# Design review: a nanobody against the ribonuclease P protein

The target was the protein component of ribonuclease P from Magnetovibrio sp., part of the enzyme that trims precursor tRNAs. The site centred on a β-strand, flanked by helices and loops.

Target sequence: MPTVQSNSVTITRLKRRSDFVSITRRGQKWATPGLVLQSHRRKGAETTSRDGIRVGFTVTKKVGNAVIRNRARRRLKAVAGDIIATHGQDLTDYVLIGRAGTLKRPYALLVSDLKTAMQRLNAYRA

Starting nanobody (VHH) sequence: EVQLVESGGGLVQAGDSLRLSCTASGRLSSDYSMAWFRQAPGKEREFVSVINWYNGNTDYADSVRGRFSISADSAKNTVYLQMNSLKPEDTAVYYCAVNDPSFLGDDDSDGPGVHWGQGTQVTVSS

Modelled complex:
């Protein structure tokens, strides 16, 4: 188990399908031109040994083939890497969902989209 | 085009209750979110509450949690904000917002994915 400084928040990747399904069922969703954000603040019994922030990424088949979807996924990971580390809330799951616009949107606007969606879902730590 | 009409604002005393409503007219998908925001004079618009239509989940700003309750009536495309134990710091213009992925369309959509109401004034005197 890694030693964590008192003011640090652990960030891990969501990978299990069951976790993505749970977030869809329990969480909140907000659509922007560059991405759709889902968030879920874990409460009570949900705060088990895996405390901290969890981040996941999905891109629907409608966006394109595997190469196009992987490119979209990489853009979402880059945006999330900077913003979630700084502005993510503890005990919160974030799923970034790629849209057709994810590839075309200038990076700075994709960053703005994520911040906006986080604020609209009450999932943005100032 | 979607139109949002808020109602229920007014002048009340501290400790009173008030119920806001917001009705969306026009076509919405089965996958929209509705939210309440507020803006006090000289301050930025801030999040109050959100409800995701497709799963019924809700969330609240910490400043109103336990005092405010958001609910929806699917038959009327209407969202309510029940505001109890009102305080002078709750004084603001309250805005309803609806976010629906269908507002974004394909790649050519320029919209922000959200429609805002005109706002309704809530004033809480001490």
């Amino acid at each position: 188990m890694p030693t964590v400084q008192s003011n640090s928040v652990t960030i891990t990747r969501l990978k299990r399908r069951s976790d993505f399904v749970s977030i869809t069922r329990r969480g909140q969703k907000w659509a922007t031109p560059g991405l759709v954000l889902q968030s879920h603040r874990r409460k009570g019994a949900e705060t088990t040994s895996r405390d901290g922030i969890r981040v996941g990424f999905t891109v629907t088949k409608k966006v394109g083939n595997a190469v196009i979807r992987n490119r979209a996924r990489r853009r979402l990971k880059a945006v999330a890497g900077d913003i979630i580390a700084t502005h993510g809330q503890d005990l919160t799951d974030y799923v970034l969902i790629g849209r057709a616009g994810t590839l075309k949107r200038p990076y700075a606007l994709l960053v703005s989209d994520l911040k906006t969606a986080m604020q609209r879902l009450n999932a943005y730590r100032a | 085009e979607v139109q949002l009409v808020e109602s229920g604002g007014g002048l009340v005393q501290a400790g009173d209750s008030l119920r806001l409503s917001c009705t969306a007219s026009g076509r919405l998908s089965s996958d929209y979110s509705m939210a309440w925001f507020r803006q006090a004079p000289g301050k930025e618009r801030e999040f109050v509450s959100v409800i995701n239509w497709y799963n019924g989940n809700t969330d609240y700003a910490d400043s109103v949690r336990g005092r405010f309750s958001i609910s929806a009536d699917s038959a009327k495309n209407t969202v309510y904000l029940q505001m109890n134990s009102l305080k002078p710091e709750d004084t603001a213009v309250y805005y309803c917002a609806v976010n629906d992925p269908s507002f974004l369309g394909d790649d050519d959509s320029d919209g922000p994915g959200v429609h805002w109401g005109q706002g309704t004034q809530v004033t809480v005197s001490s």

All structures and binding outcomes here were computed, and none was measured. Numbering runs sequentially along each chain, without an antibody scheme.

Initially, the binder's CDR2 lay against target Thr24 through Lys29, CDR1 met Lys29 and Trp30, and CDR3 covered Trp30 through Pro33 and reached Arg99. Framework aromatics rested on target Arg120 and Asn122. A script chose the replacements, all in the binder, and each design was built on and compared with the best so far, called the reference.

## The central strand and its CDR1 and CDR3 partners

With D31N+N99Q+P101Y applied, predicted binding was greatly reduced. In the reference, binder Asp31 formed a salt bridge with target Lys29, and Pro101 rested on target Ala31. Binder Asn99 lay against target Trp30 and Ala31, hydrogen-bonding to the latter's backbone. The variant could not be placed reliably, so lost charge and added bulk were only possible causes.

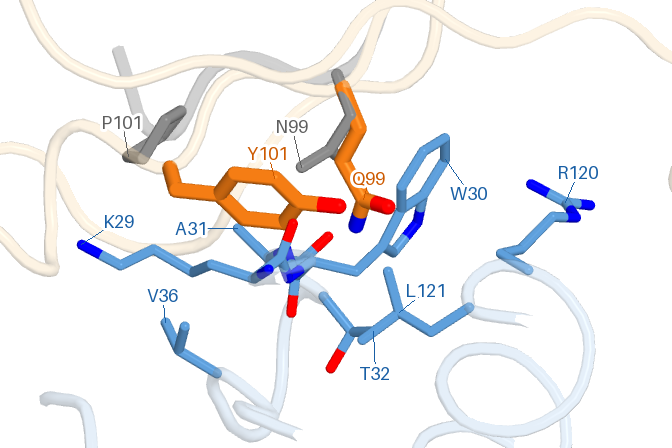
N99Q and P101Y are overlaid on the reference pose, with old side chains gray, new ones orange, and target residues, including Lys29, Trp30 and Ala31, blue. Here and below, any dashes link polar atoms that lie close in one sampled model; the text follows the consensus of the predictions, so the two can differ.

D31N+T58V+N99S appeared highly detrimental to modelled binding. No dependable pose emerged. Binder Thr58 had only grazed target Gln28, whereas the other replacements removed the charge facing target Lys29 and shortened the side chain that reached the Ala31 backbone. Either loss could have mattered.

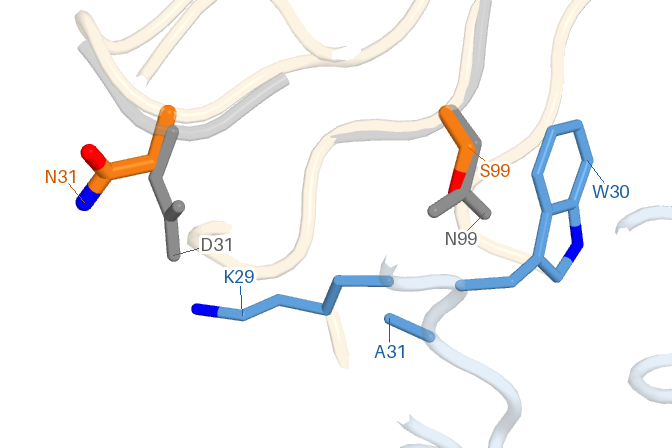
N99S and D31N are overlaid on the reference pose beside target Lys29, Trp30 and Ala31.

Introduced into this binder, N99Q+D110E+V114P was a major setback for predicted binding. Binder Asn99 and Val114 had both leaned on target Trp30, while binder Asp110 had no consistent partner. Disturbed packing around the tryptophan was plausible, although the new arrangement was too uncertain to inspect.

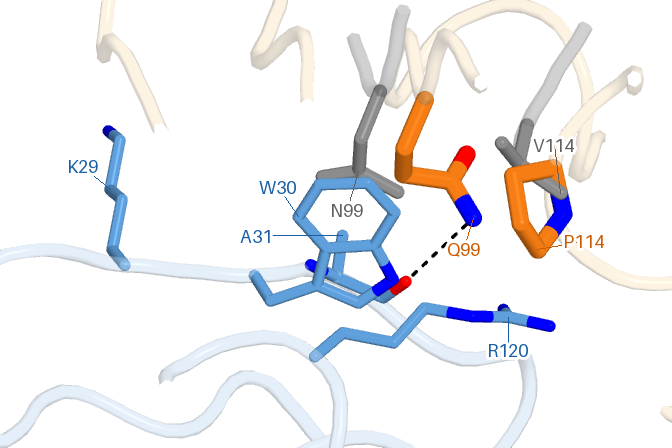
N99Q and V114P are shown with target Lys29, Trp30, Ala31 and Arg120.

## Around target Gln28 and Lys29

Y54H+T58K left the nanobody a stronger predicted binder, and both replacements entered the reference. Binder Tyr54 had touched target Thr24 and Lys29 and hydrogen-bonded to the Thr24 backbone, but His54 made no lasting contact. Binder Lys58 only brushed target Gln28, as threonine had, and binder Asn52 lost its packing there. The contacts did not explain the gain.

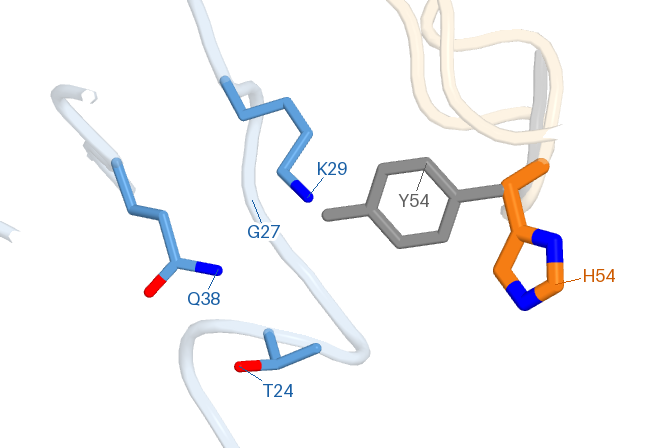
Y54H is shown with target Thr24, Gly27, Lys29 and Gln38.

With D59I applied, computed binding fell sharply. Binder Asp59 had been marginal to the interface, whereas isoleucine settled against target Gln28 and Leu121. Binder Asn52 regained contact with Gln28 as binder Val50 lost it. That rearrangement may have been costly in this background, but the contacts offered no clear cause.

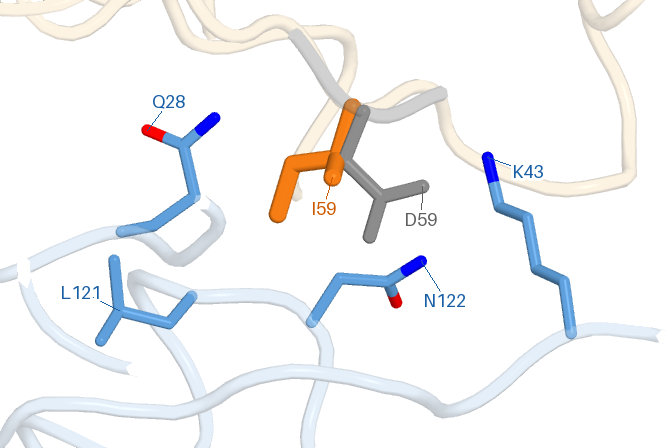
D59I is shown with target Gln28, Lys43, Leu121 and Asn122.

S33K appeared severely detrimental to predicted binding. Binder Ser33 had hydrogen-bonded to the backbone of target Lys29 while nestling against Trp30. The variant had no reliable pose, suggesting that a long, charged side chain could not stand in for a small hydroxyl so near the strand.

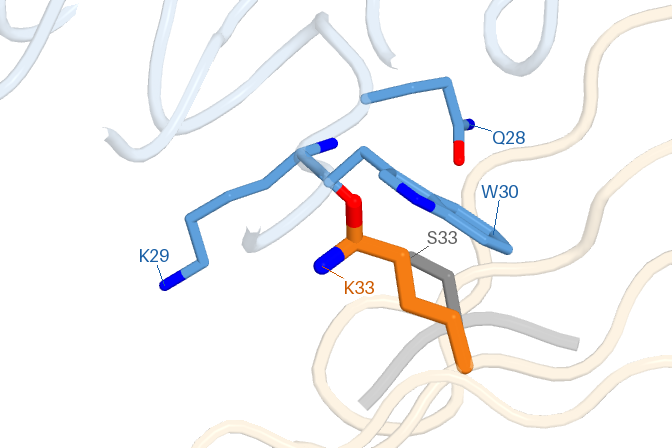
S33K is shown with target Gln28, Lys29 and Trp30.

## CDR3 and the target loops

Introduced alone, L104P was a large setback for modelled binding. Binder Leu104 had covered target Ala31, Thr32, Pro33 and Arg99, and proline kept none of this. Binder Asp31 also stopped packing against target Lys29. New contacts from binder Asn52 and Asn55 apparently failed to compensate in this setting.

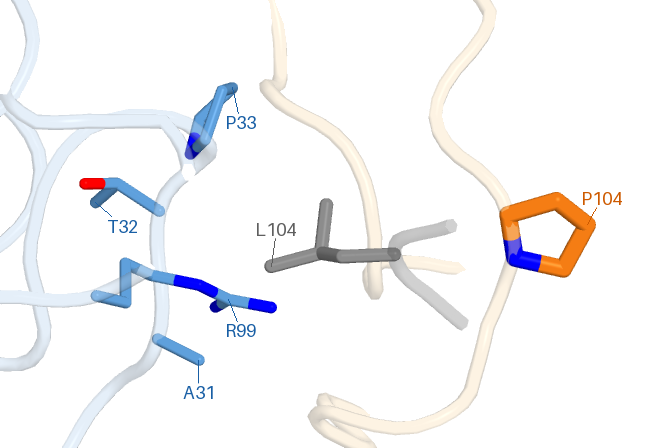
L104P is shown with target Ala31, Thr32, Pro33 and Arg99.

D59Q+L104Y+S109M left a much weaker predicted binder. Binder Gln59 stayed peripheral, Tyr104 kept leucine's partners, and Met109 added packing against target Gly101, Lys104 and Arg105, where serine had hardly engaged the target. These contacts gave no reason for the decline.

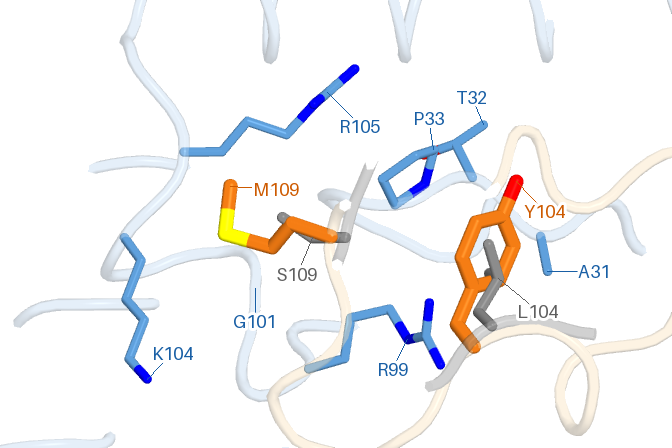
L104Y and S109M are shown with target residues including Pro33, Arg99, Lys104 and Arg105.

## The target backbone from Thr24 to Ala31

With N55S+D106Y applied, predicted binding was reduced. Binder Asn55 had hydrogen-bonded to the backbone of target Thr24 and Gly27, and the shorter serine lost those bonds. Binder Tyr106 packed against target Lys62 and Ala100, where aspartate had only skimmed Ala100. The lost bonds may have outweighed this, though neither replacement was isolated.

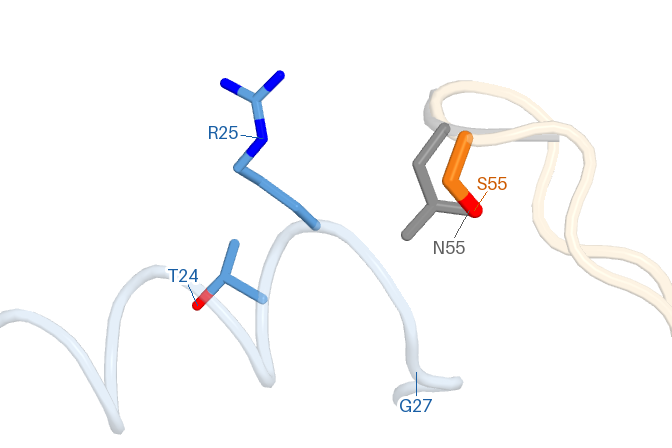
N55S is shown with target Thr24, Arg25 and Gly27.

N55V+D59Q+N99S appeared very harmful to computed binding, and no trustworthy complex resulted. Binder Asn55 and Asn99 had both bonded to target backbone, while Asp59 contributed little contact. Valine's side chain cannot hydrogen-bond and serine has less reach, so both attachments may have failed.

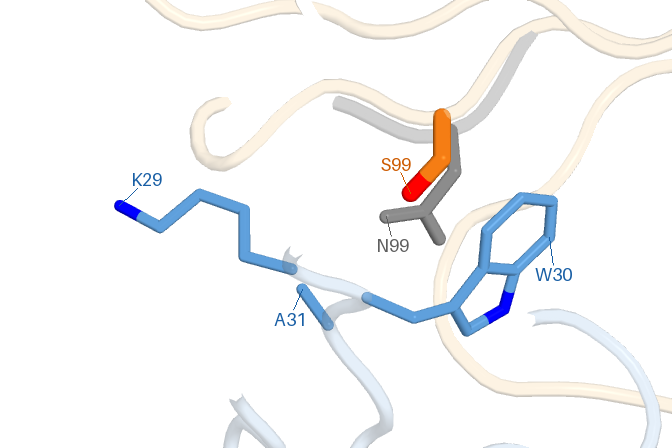
N99S is overlaid on the reference pose beside target Lys29, Trp30 and Ala31.

Introduced together, S33A+N55R+G111I dealt predicted binding a severe setback. Binder Ala33 still touched target Trp30 but lacked the hydroxyl that had bonded to the Lys29 backbone. Binder Arg55 traded backbone bonds for contact with target Arg25, bringing like charges together. Binder Ile111, like glycine, scarcely met target Pro33. Lost bonds and repulsion were both plausible causes.

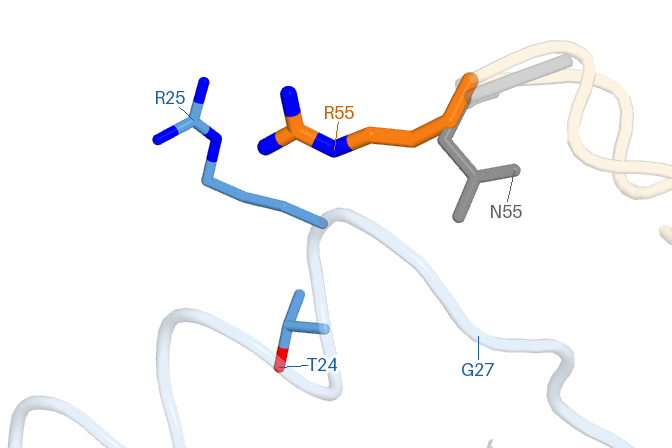
N55R is shown with target Thr24, Arg25 and Gly27.

N57D left the nanobody a far weaker binder in the prediction. Binder Asn57 had hydrogen-bonded to the backbone of target Arg25, Arg26 and Gly27. Aspartate lost those bonds while gaining a hydrogen bond to target Gln28 and a salt bridge with Lys43, and nearby CDR1 and CDR2 contacts shifted. An amide can donate to backbone carbonyls and a carboxylate cannot, which probably mattered more than charge pairing.

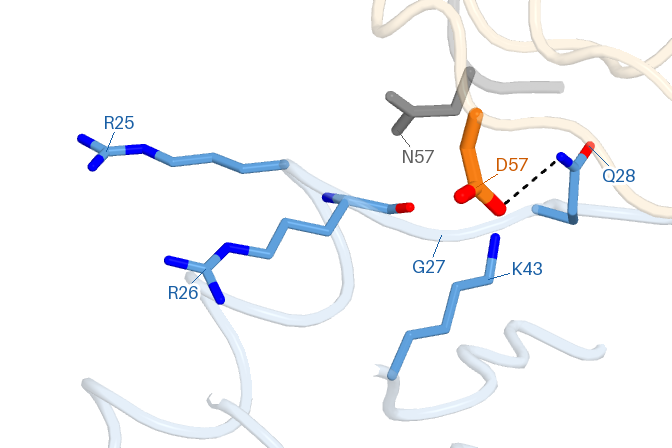
N57D is shown with target Arg25, Arg26, Gly27, Gln28 and Lys43.

With N99E+S109T applied, expected binding dropped steeply, and the binder found no convincing placement. Binder Ser109 had made only glancing contact. Suspicion therefore fell on exchanging binder Asn99 for a longer, charged residue unable to donate to the target Ala31 backbone, although this was not tested alone.

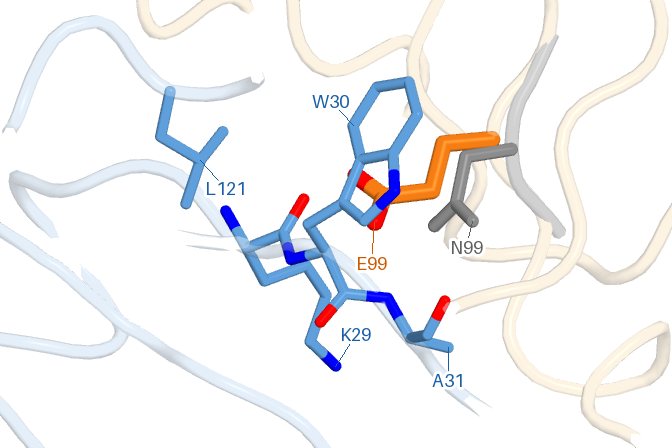
N99E is overlaid on the reference pose beside target Lys29, Trp30, Ala31 and Leu121.

## The flanks of CDR2 and CDR3

D59I+P101H+L104P appeared beneficial to predicted binding and became the reference. Binder Ile59 packed against target Gln28, which aspartate had merely brushed. Binder His101 exchanged proline's contact with target Ala31 for packing against Lys29 and a hydrogen bond to its backbone, while binder Asp31 lost its packing there. Leucine's broad contact disappeared, but the backbones of binder Pro104 and Phe103 bonded to target Arg99.

D59I and L104P had each fared badly alone, so their effects evidently depended on context. His101 may have helped CDR3 settle differently, but no design isolated it.

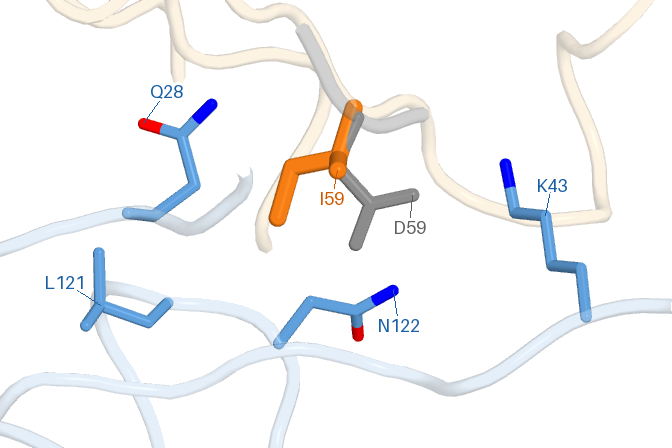
D59I is shown with target Gln28, Lys43, Leu121 and Asn122.

Introduced into this reference, N52S was a major setback for modelled binding. Binder Asn52 had sat loosely beside target Gly27, Gln28 and Lys29, and serine gained a hydrogen bond to Gln28. The contacts left the loss unexplained.

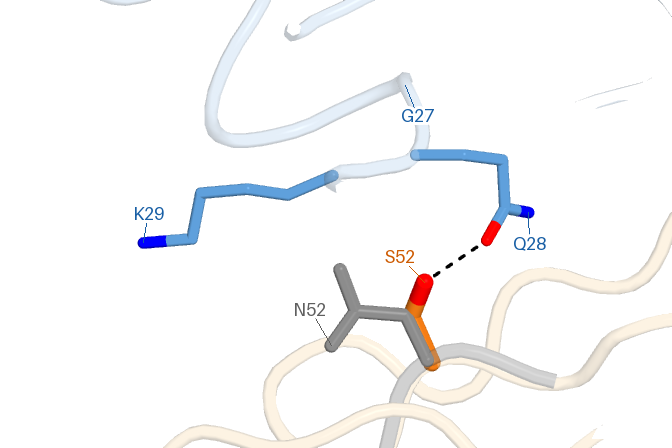
N52S is shown with target Gly27, Gln28 and Lys29.

H54K left a stronger predicted binder and was carried forward. Neither histidine nor lysine held a steady contact with the target, but binder Asn52 gained a hydrogen bond to the target Gly27 backbone. The benefit may thus have come indirectly, through the shape of CDR2.

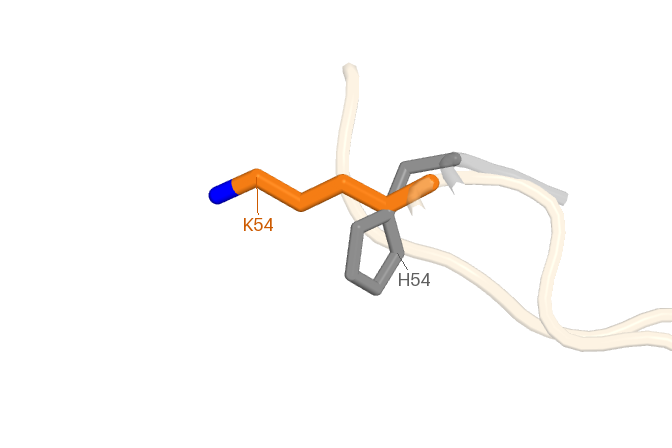
H54K is shown with no target residue near enough to draw.

With N57R+N99Y applied, computed binding was greatly reduced. Binder Asn57 had bonded to the backbone of target Arg25 and Arg26, and binder Asn99 to that of target Ala31. The bulkier residues probably could not reproduce this close fit, but there was no reliable pose to confirm it.

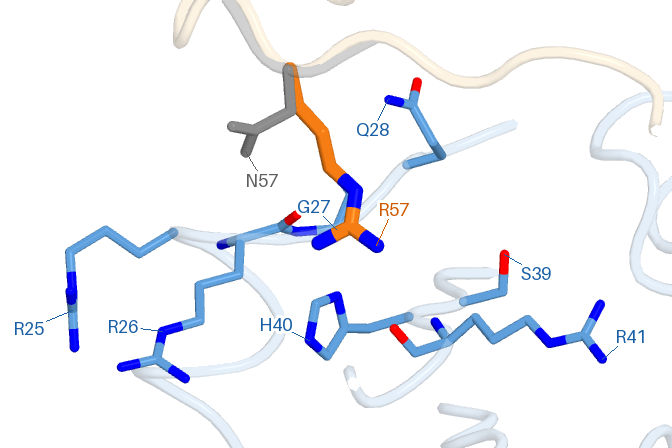
N57R is overlaid on the reference pose near target residues including Arg25, Arg26, Gln28 and Arg41.

D100K appeared strongly detrimental to predicted binding. Binder Asp100 had only grazed target Ala31, so direct contacts did not explain why the variant lacked a settled pose. Reversing the charge might have altered CDR3's conformation or reduced attraction to this basic target.

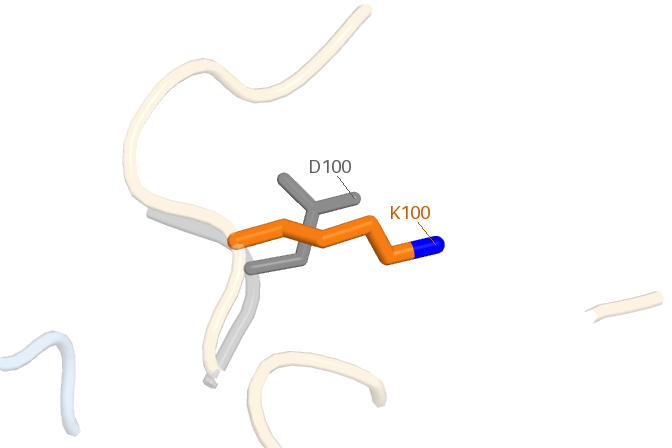
D100K is shown without target residues, none being close enough to draw.

## The whole interface

The best design carried Y54K+T58K+D59I+P101H+L104P relative to the start. Its predicted binding was far better, and its interface was modelled with confidence.

Final sequence: EVQLVESGGGLVQAGDSLRLSCTASGRLSSDYSMAWFRQAPGKEREFVSVINWKNGNKIYADSVRGRFSISADSAKNTVYLQMNSLKPEDTAVYYCAVNDHSFPGDDDSDGPGVHWGQGTQVTVSS

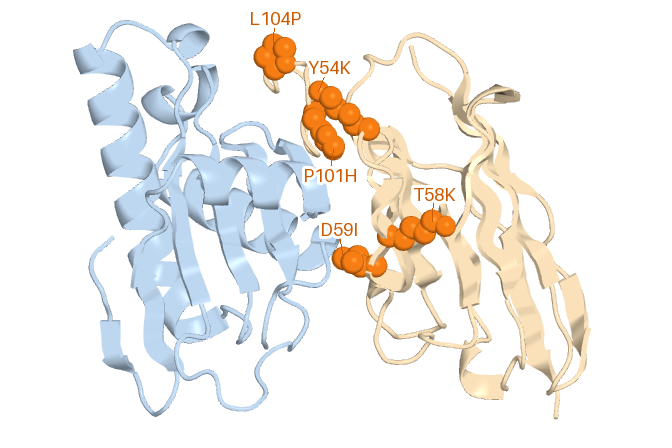
The final complex is shown with the target pale blue, the binder pale orange, and side chains that differ from the start as orange spheres.

The predictions favored short polar side chains that hydrogen-bond to the target backbone between Thr24 and Ala31: serine at binder position 33 and asparagine at 52, 55, 57 and 99. Single replacements supported this at 33, 52 and 57, whereas 55 and 99 were only changed alongside other positions. Around them, binder Asp31 paired with target Lys29, binder Val50 and Val114 packed against target Gln28 and Trp30, and binder Phe37, Phe47 and Trp116 covered target Arg120 and Asn122. These valines and aromatics were never varied.

The predictions also favored binder Ile59, His101 and Pro104 as a set, and lysine at 54 despite its lack of steady contact. Binder Lys58 was retained without a separate test. They argued against lengthening, shortening or charging the backbone-binding side chains, placing lysine at binder position 100, and assuming that extra packing or a new salt bridge would repay lost hydrogen bonds to the target backbone.